An aspartate on a helix of the target formed the hub of this site, with side chains from both antibody domains converging on it. The target was a CGNR zinc finger domain-containing protein from an Actinomycetes bacterium, and the binder was an antibody Fv.

Target: MDFTHYSDEAVAIAVDLVNSRGSWTGLEYLPDSEAVIRFLGDHGLPAPRSVGKREIENVHTLRERLSAAFTAPDEKTSVNILNKLLDEVGTHPQLTDHDGGGWHLHYVPAGKAVSEQLTAVAAMGLASVIAEHGFRRIGICSADECRDVYIDMSRNKSRRYCDDSCSSRMNVAAYRSRRKQDSA

Starting design: VH: EVQLVESGGGLVKPGGSLRLSCAASGFTSSNYYDHWVRQAPGKGLEWVSSINSKNNQTYYADSVKGRFTISRDNSGNSLFLQMNSLRVEDTAVYYCARMEKIFTGLLYTLRFDNWGQGTLVTVSS VL: QSVLTQTPSASGTPGQRVTISCSGSRSIIDNRDLYWFQQFPGAAPQLLIYRVNERASGVPARFSGSKSDTSASLAISGLRSEDEAHYYCAAKEPFSSIVVFGGGTKVTVL

This is the structural model for those sequences.
């Protein structure tokens, strides 16, 4: 049974969905049907032939609600947001042997629109992080003008940046600022 | 000991068709993207097409969309590129490459280590 | 459509440091899936660097990667005659399966 494998991709979906806002670049990475279809495909999810404008808006609304769960001031608030999302979508656990690795659980909402499928998977992914690793593992990038989110798996919960690129950018900026002051 | 081996290249006239194959062996991961990447003589690398192993979702460069079809068998041991309505500008060495999604806990890395040797397609009147 | 731009050539003598640059938009450069490949004549590309600055297995420490806001760099320290090759930067576009390649840089060892 590979519940942990499903959980890993679900967590990746949650993080990538929130970060598709492109807070540092200022770009919308999910602007249209083709982009949403590519996102679904990248994560191994079933993708329809097209996604309507209403569903794209629903995906963006989901993204904002998930972002609120990442940025919540405390665990209770985050858990409440996630539970409301799961209640709204009505998850339906199913046993499957689809990938030949034995029977395992999947959470597949009945009658799924794209936004409902993403809600179920992403909310379950983040819920499993809280349950298994703790709320304090959920972080928001500290880099200037970046609001990307991440999961902190460092030993001391000391991660401050969404990835090494933001860390490098902030360290270079700090170094250049000190050199400018010294040489002026 | 992983390996990718392309075959099926050759000489074809404009408007013709070819089918490229890529045999994969020694791979253990089931979570990857397979890519076709081409290189025209004296030119750089150009992405052509991709397929995701988990759902067989396909992607195409605008220059080949509607003319080329990527596919794979369910085992992941064979990758194909059906090339129709070939043009002189499709002349290139075609590589297959496997980009593996490797999870280490809740983090993943996209590895791009594995490339075939390439197969030459020449489109000439 | 995203573009990666490389200078077409670079050269150095054995023992020197050569740096190759790869320029692009903020969206394509400010992401974690940046790669460098080495290609010898008649051979397939070989991965040198992934995730901006991680060396692939068996790649010597004299190869290193870095980036800024709109540019990625590959540095070759202690240049050797066997380093004469073409070098390509590449990036996976964020949130898609599309890969973008730079135009390549020919490194000549004098």
């Amino acid at each position: 049974m590979d519940f942990t494998h499903y959980s890993d991709e679900a967590v990746a979906i949650a993080v990538d969905l929130v970060n598709s806002r492109g807070s540092w670049t200022g770009l919308e990475y999910l602007p249209d049907s083709e982009a949403v279809i590519r996102f679904l495909g990248d994560h191994g999810l079933p993708a329809p032939r097209s996604v309507g404008k209403r569903e794209i808006e629903n995906v963006h609304t989901l993204r904002e609600r998930l972002s609120a769960a990442f940025t919540a001031p405390d665990e209770k608030t985050s858990v409440n947001i996630l539970n409301k999302l799961l209640d709204e979508v009505g998850t339906h656990p199913q046993l499957t042997d689809h990938d030949g690795g034995g029977w395992h659980l999947h959470y597949v909402p009945a009658g799924k629109a794209v936004s409902e499928q993403l809600t179920a998977v992403a909310a379950m992914g983040l819920a499993s992080v809280i349950a298994e690793h703790g709320f304090r593992r959920i972080g928001i990038c500290s880099a200037d003008e970046c609001r990307d989110v991440y999961i902190d798996m460092s030993r001391n919960k000391s991660r401050r940046y969404c990835d090494d690129s933001c860390s490098s950018r902030m360290n270079v900026a700090a170094y250049r600022s000190r050199r400018k002051q010294d040489s002026a | 000991e992983v390996q990718l081996v392309e075959s099926g290249g050759g000489l074809v006239k404009p408007g013709g068709s070819l089918r490229l194959s890529c045999a994969a062996s020694g791979f253990t991961s089931s979570n990857y993207y397979d890519h076709w990447v081409r290189q025209a003589p004296g030119k750089g690398l150009e992405w052509v097409s991709s397929i995701n192993s988990k759902n067989n979702q396909t992607y195409y460069a605008d220059s080949v969309k509607g003319r080329f079809t990527i596919s794979r068998d369910n085992s992941g041991n064979s990758l194909f590129l059906q090339m129709n309505s070939l043009r002189v500008e499709d002349t290139a060495v075609y590589y297959c490459a496997r980009m593996e999604k490797i999870f280490t806990g809740l983090l993943y890395t996209l590895r791009f280590d594995n490339w075939g040797q390439g197969t030459l397609v020449t489109v000439s009147s | 459509q995203s573009v990666l731009t490389q200078t077409p050539s670079a050269s150095g003598t054995p023992g020197q440091r050569v740096t190759i640059s790869c320029s692009g938009s903020r969206s394509i450069i400010d992401n974690r899936d940046l790669y460098w490949f080495q290609q010898f004549p008649g051979a397939a590309p070989q991965l040198l660097i992934y995730r901006v600055n991680e060396r692939a297995s068996g790649v010597p420490a004299r190869f290193s990667g870095s980036k800024s806001d709109t540019s990625a760099s590959l540095a070759i320290s202690g240049l050797r005659s066997e380093d004469e090759a073409h070098y390509y930067c590449a990036a996976k576009e964020p949130f898609s399966s599309i890969v973008v390649f730079g135009g390549g840089t020919k490194v000549t060892v004098l």

Every structure here was computed, and each change in binding reflects how a structure prediction model scored that variant's interface, not a measurement. Numbering runs sequentially along each chain. Binder residues are labelled VH or VL, and unlabelled residues belong to the target, including that aspartate, D42. Each mutant was built from and compared with the reference, the best design up to that point.

## Mutant 1: VL position 95

VL F95→M replaced a CDR-L3 ring that lay against D16, N19, S20, Y29 and F39. The mutant ranked far worse, and the model could not place it reliably. A flexible methionine probably could not substitute for a broad ring beside the target's aromatics.

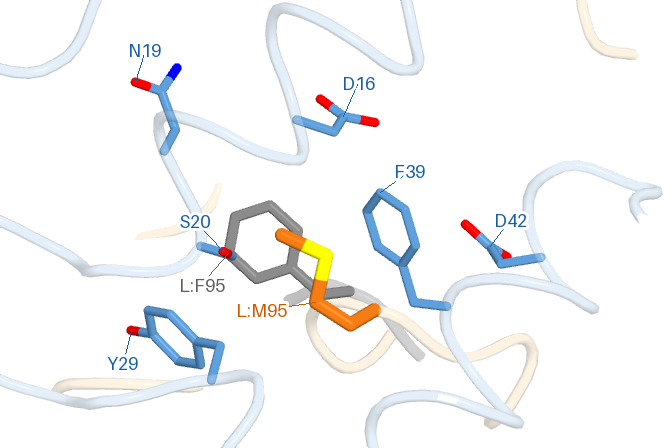
VL F95→M near D16, Y29 and F39, with the old side chain gray, the new one orange and target residues blue. Dashes in these pictures mark polar contacts in a single prediction; the discussion ignores those that don't recur across predictions.

## Mutant 2: VL position 97

VL S97→G removed a CDR-L3 hydroxyl that hydrogen-bonded to D42. This design ranked far higher and became the reference. Glycine only grazed D42, VH Y33 lost its bond to the D42 backbone, and VH L107 reached M153. These contacts hardly explain the gain, although glycine may have let the loop settle more comfortably.

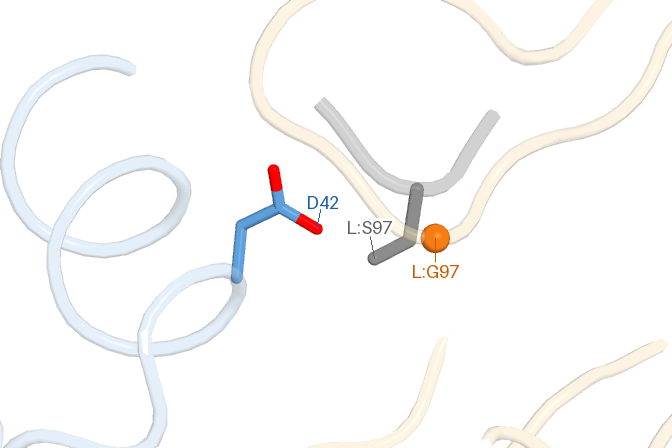
VL S97→G beside D42.

## Mutant 3: VL position 30

VL D30→G removed a CDR-L1 carboxylate that touched T25, hydrogen-bonded to S165 and sat near D163. The change was predicted to be helpful and was carried forward. Glycine merely brushed W24 and T25, while VL R32 reached D163, VL R26 paired with E145 and VH F103 met A12. Relief of repulsion from D163 was a plausible cause.

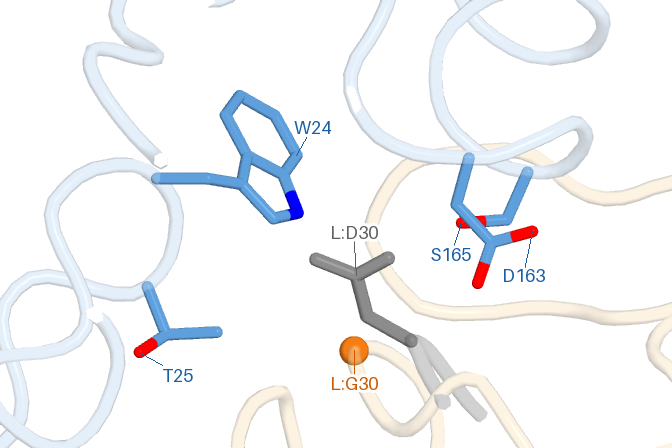
VL D30→G among W24, T25, D163 and S165.

## Mutant 4: CDR-H2, L2 and L3

The mutations were VH T58→I + VL E54→K + VL K92→R + VL P94→K. VH T58 had no lasting contact, VL E54 sat near the like-charged D164, VL K92 paired with D42, and VL P94 touched Y29.

The combination ranked better and became the reference. VL K54 formed a salt bridge with D164, VL R92 and VL K94 kept their predecessors' partners, and VH I58 stayed off the target. VH Q57 gained contacts with I37 and G41. Turning repulsion into attraction at D164 was an appealing explanation, but no mutation was isolated.

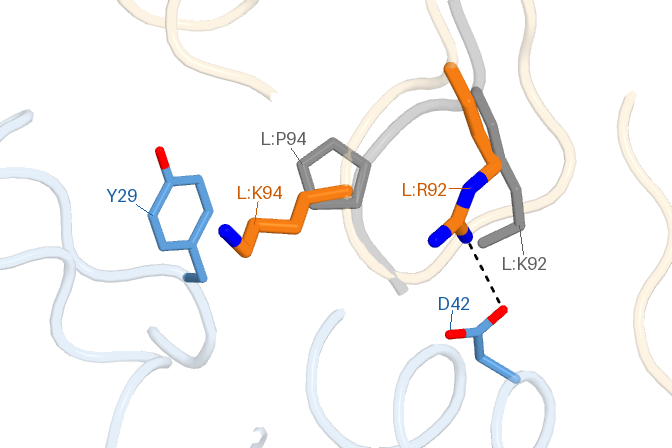
VL P94→K and VL K92→R with Y29 and D42.

## Mutant 5: VH position 59

VH Y59→R replaced a CDR-H2 ring resting on R38. The mutant was expected to be a weaker binder. Arginine formed a salt bridge with D42 but also brought positive charge against R38, which may have outweighed the new pairing.

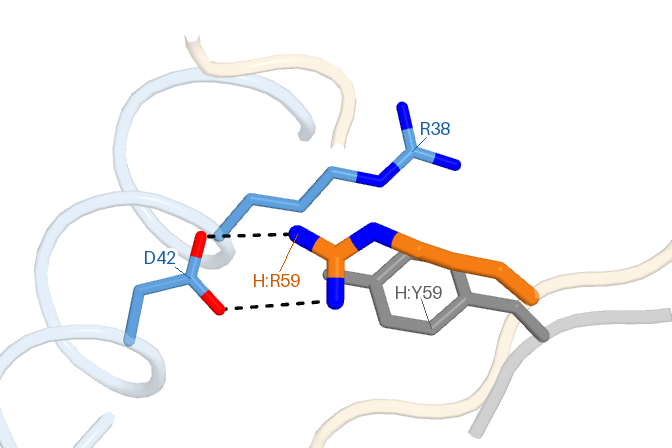
VH Y59→R with R38 and D42.

## Mutant 6: CDR-H2, H3, L2 and L3

This mutant carried VH K54→I + VH F103→Y + VL K54→E + VL R92→K. VH K54 had skimmed G44, VH F103 lay on D8, E9 and A12, and VL K54 and VL R92 paired with D164 and D42, respectively.

It ranked lower. VH I54 touched G44, VH Y103 hydrogen-bonded to E9 but left A12, and VL K92 still paired with D42. VL E54 again faced D164, a likely but unproven cost.

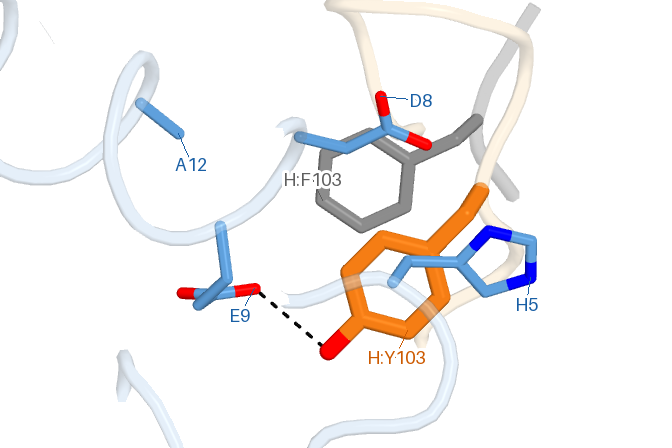
VH F103→Y near H5, D8, E9 and A12.

## Mutant 7: VL position 32

VL R32→Y replaced a CDR-L1 arginine that paired with D148 and leaned on D163. The swap was predicted to be harmless, and the reference stayed. Tyrosine lay against D163 and S165, and VL N31 gained a hydrogen bond to Y29. The salt bridge was apparently dispensable, or these contacts compensated.

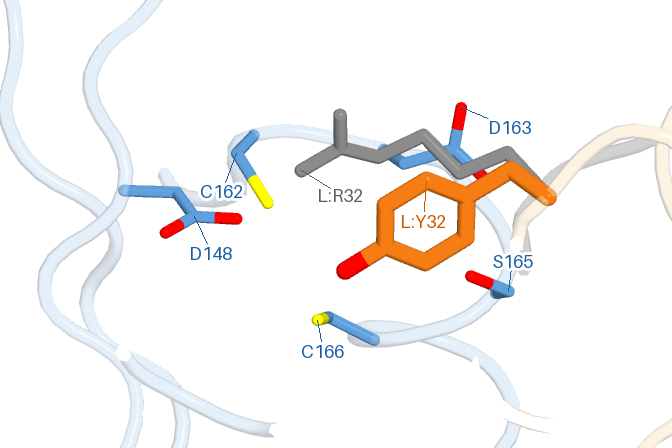
VL R32→Y near D148, D163 and S165.

## Mutant 8: CDR-H2, H3, L1 and L2

VH Y59→H + VH F103→V + VL R32→G + VL V52→L altered residues touching, in turn, R38, the D8–A12 helix, D148 and D163, and S165.

The result was far inferior by the score. VH H59 remained on R38 and VL L52 met D164, but VH V103 and VL G32 made no lasting contact. Shrinking large side chains in separate patches probably cost too much surface, though their shares were unknown.

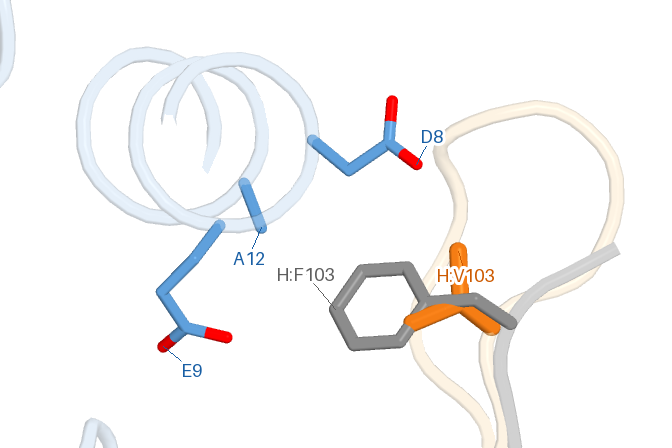
VH F103→V with D8, E9 and A12.

## Mutant 9: VH position 31

VH N31→M replaced a CDR-H1 amide hydrogen-bonded to E9. The ranking was essentially unchanged, and the mutation was not kept. Methionine lay against H43 and G44 instead, seemingly an even trade.

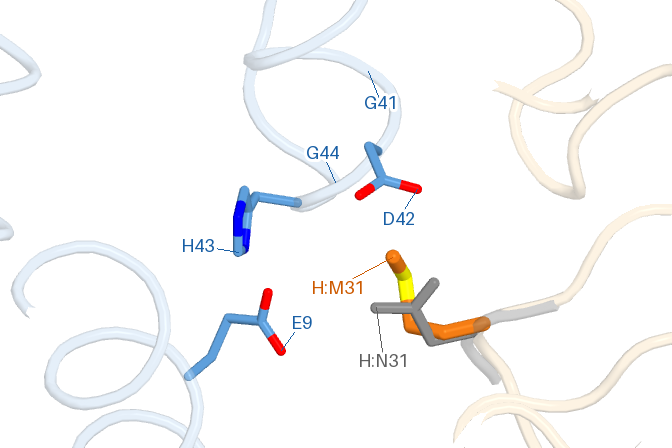
VH N31→M near E9, H43 and G44.

## Mutant 10: CDR-H1, H3 and L1

The set was VH Y33→D + VH L106→S + VH Y108→L + VL R32→K. VH Y33 had hydrogen-bonded to D42, VH L106 touched V11 and M153, VH Y108 lay on A12 and bonded to D16, and VL R32 met D148 and D163.

Together they were predicted to be harmful. VH D33 paired with R38 but sat near the like-charged D42. VH S106 lost M153, VH L108 shifted to D42 and H43, and VL K32 paired with D163. Repulsion and the loss of CDR-H3's original contacts could each have contributed.

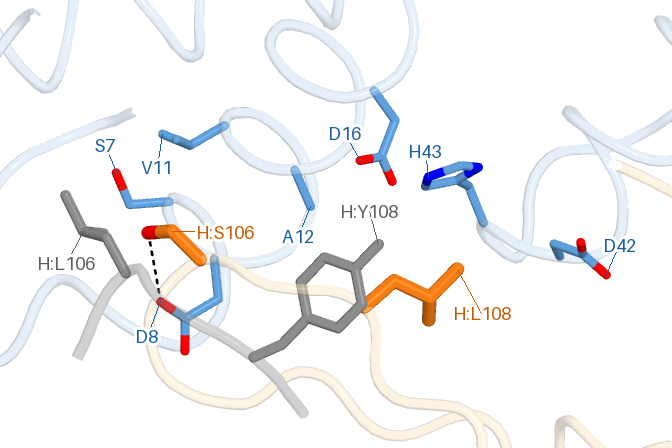
VH L106→S and VH Y108→L near V11, A12, D16, D42 and H43.

## Mutant 11: CDR-H1, H2, H3 and L3

Here the mutations were VH Y33→G + VH N52→T + VH L106→F + VL R92→T. VH Y33 and VL R92 had engaged D42, VH N52 grazed G41, and VH L106 touched V11 and M153.

The design ranked far lower, with no dependable binding geometry. Stripping D42 of partners from both chains was a plausible cause, but the other mutations could not be excluded.

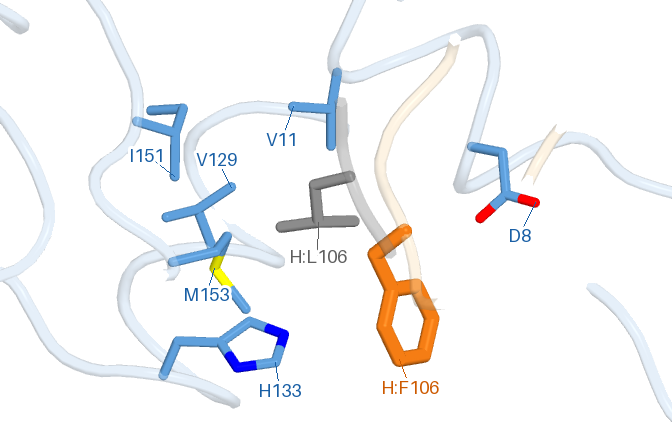
VH L106→F, laid onto the reference's pose, near V11, H133 and M153.

## Mutant 12: CDR-H3 and L1

This design combined VH F103→Y + VH Y108→R + VL N31→F + VL R32→L. The VH rings had covered D8, E9, A12 and D16, VL N31 brushed Y29 and S165, and VL R32 met D148 and D163.

A weaker binder was expected. VH R108 formed salt bridges with E9, D16 and D42, while VH K101 lost its own with E9. VH Y103 bonded to E9, VL F31 touched Y29, and VL L32 touched D163. The arginine may have competed with an existing partner, so extra charge pairs guaranteed nothing.

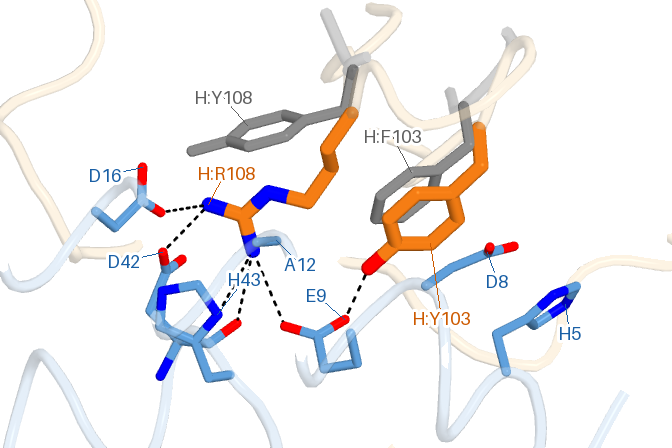
VH Y108→R and VH F103→Y near E9, A12, D16 and D42.

## Mutant 13: CDR-H2, H3, L1 and L3

In VH N56→G + VH L106→Y + VL S27→F + VL F95→L, the old residues had respectively skimmed L45 and A47, touched V11 and M153, grazed L27, and filled the space by Y29 and F39.

This mutant ranked worse. VH G56 left the target, VH Y106 spread onto V129 and I151 and bonded to H133, and VL F27 reached L27 and Y29. VL L95 retained only D16 and F39. Given mutant 1, losing that ring was the leading suspect.

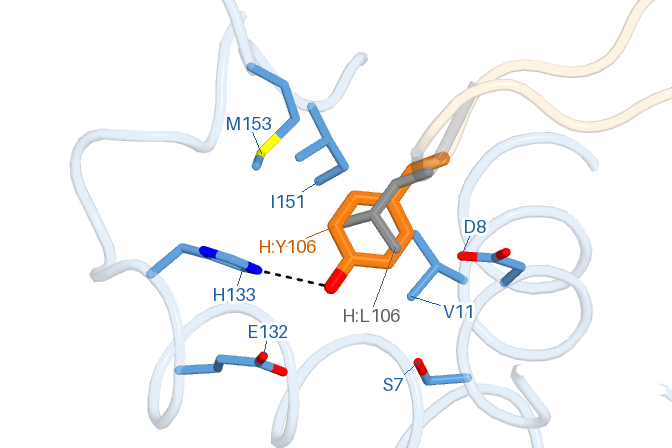
VH L106→Y near V11, H133, I151 and M153.

## Mutant 14: VL position 27

VL S27→W enlarged a CDR-L1 residue that scarcely reached L27. It ranked level with the reference, which was retained. Tryptophan lay on L27 and Y29, so this edge apparently had room for bulk without rewarding it.

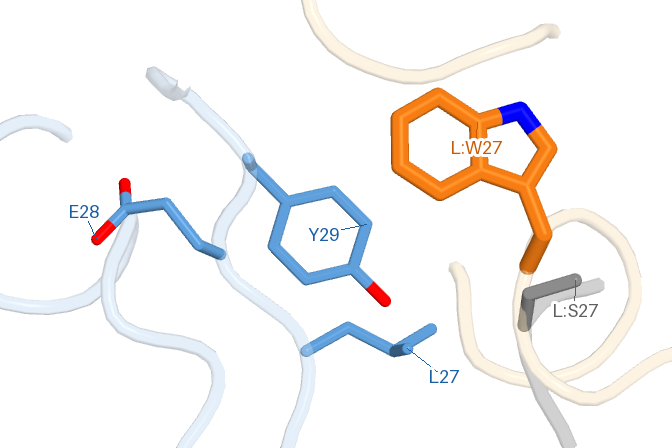
VL S27→W beside L27, E28 and Y29.

## Mutant 15: CDR-H2, L1 and L3

The mutations were VH Q57→M + VL G30→D + VL N31→T + VL R92→K. VH Q57 had touched G41 and bonded to the I37 backbone, VL G30 and VL N31 made only glancing contacts around S165, and VL R92 paired with D42.

The set was predicted to be neutral and was not adopted. VH M57 lay on I37, R38 and G41, VL T31 brushed S165, and VL K92 kept the salt bridge. VL D30 touched W24 and T25 and bonded to Y29, this time without crowding D163, which may explain why its return was tolerated.

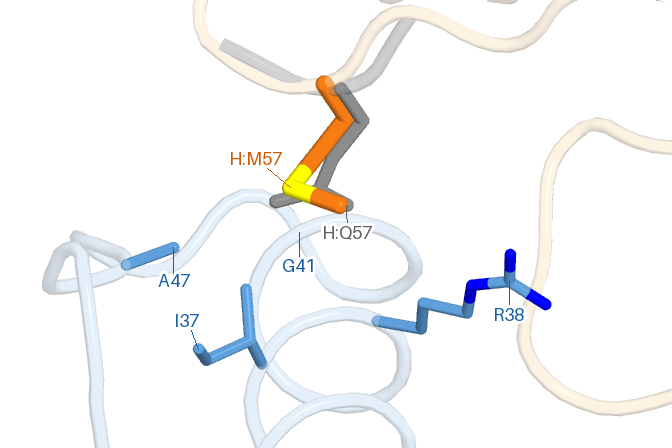
VH Q57→M near I37, R38 and G41.

## Mutant 16: CDR-H1, L1 and L2

VH Y33→E + VL R32→H + VL N53→K + VL K54→E changed a hydrogen-bond partner of D42, a salt-bridge partner of D148, a residue grazing D164 and S168, and the lysine paired with D164.

The mutant ranked far worse and could not be positioned with confidence. Placing carboxylates where D42 and D164 had found partners probably caused repulsion, although neither change was tested alone.

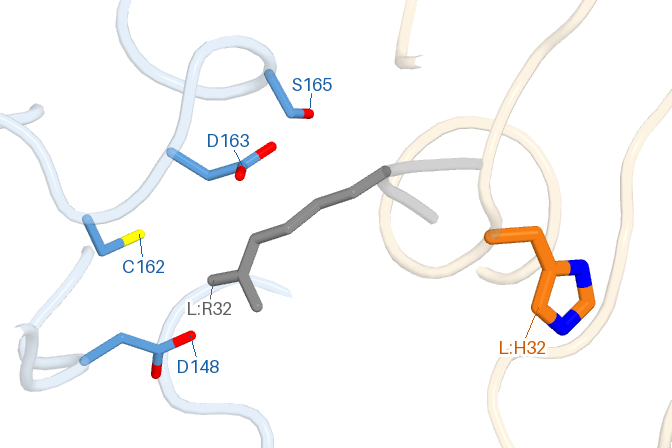
VL R32→H, laid onto the reference's pose, near D148, D163 and S165.

## What the predictions favored

The best design was mutant 4, which ranked far above the start and had a confidently predicted interface. It carried VH T58→I + VL D30→G + VL E54→K + VL K92→R + VL P94→K + VL S97→G.

Final design: VH: EVQLVESGGGLVKPGGSLRLSCAASGFTSSNYYDHWVRQAPGKGLEWVSSINSKNNQIYYADSVKGRFTISRDNSGNSLFLQMNSLRVEDTAVYYCARMEKIFTGLLYTLRFDNWGQGTLVTVSS VL: QSVLTQTPSASGTPGQRVTISCSGSRSIIGNRDLYWFQQFPGAAPQLLIYRVNKRASGVPARFSGSKSDTSASLAISGLRSEDEAHYYCAAREKFSGIVVFGGGTKVTVL

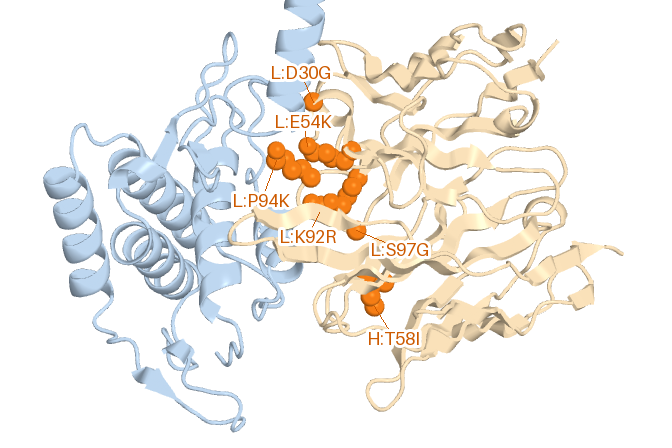
The final complex, with the target pale blue, the binder pale orange and side chains that differ from the start as orange spheres.

The clearest preferences came from single mutations: phenylalanine over methionine at VL 95 beside Y29 and F39, glycine over serine at VL 97, and tyrosine over arginine at VH 59 against R38. Glycine at VL 30 also helped, though perhaps only in some contexts. VH 31, VL 27 and VL 32 tolerated the larger or aromatic replacements tried alone.

Combined mutations gave less certain guidance. The predictions favored surrounding D42 with VH Y33, VH K101 and a basic residue at VL 92, and meeting D164 with lysine at VL 54. They also favored keeping VH F103, VH L106 and VH Y108 along the helix from D8 to D16. The things to avoid were acids beside D42, D163 or D164, positive charge against R38, and trading well-seated rings for smaller side chains or extra salt bridges.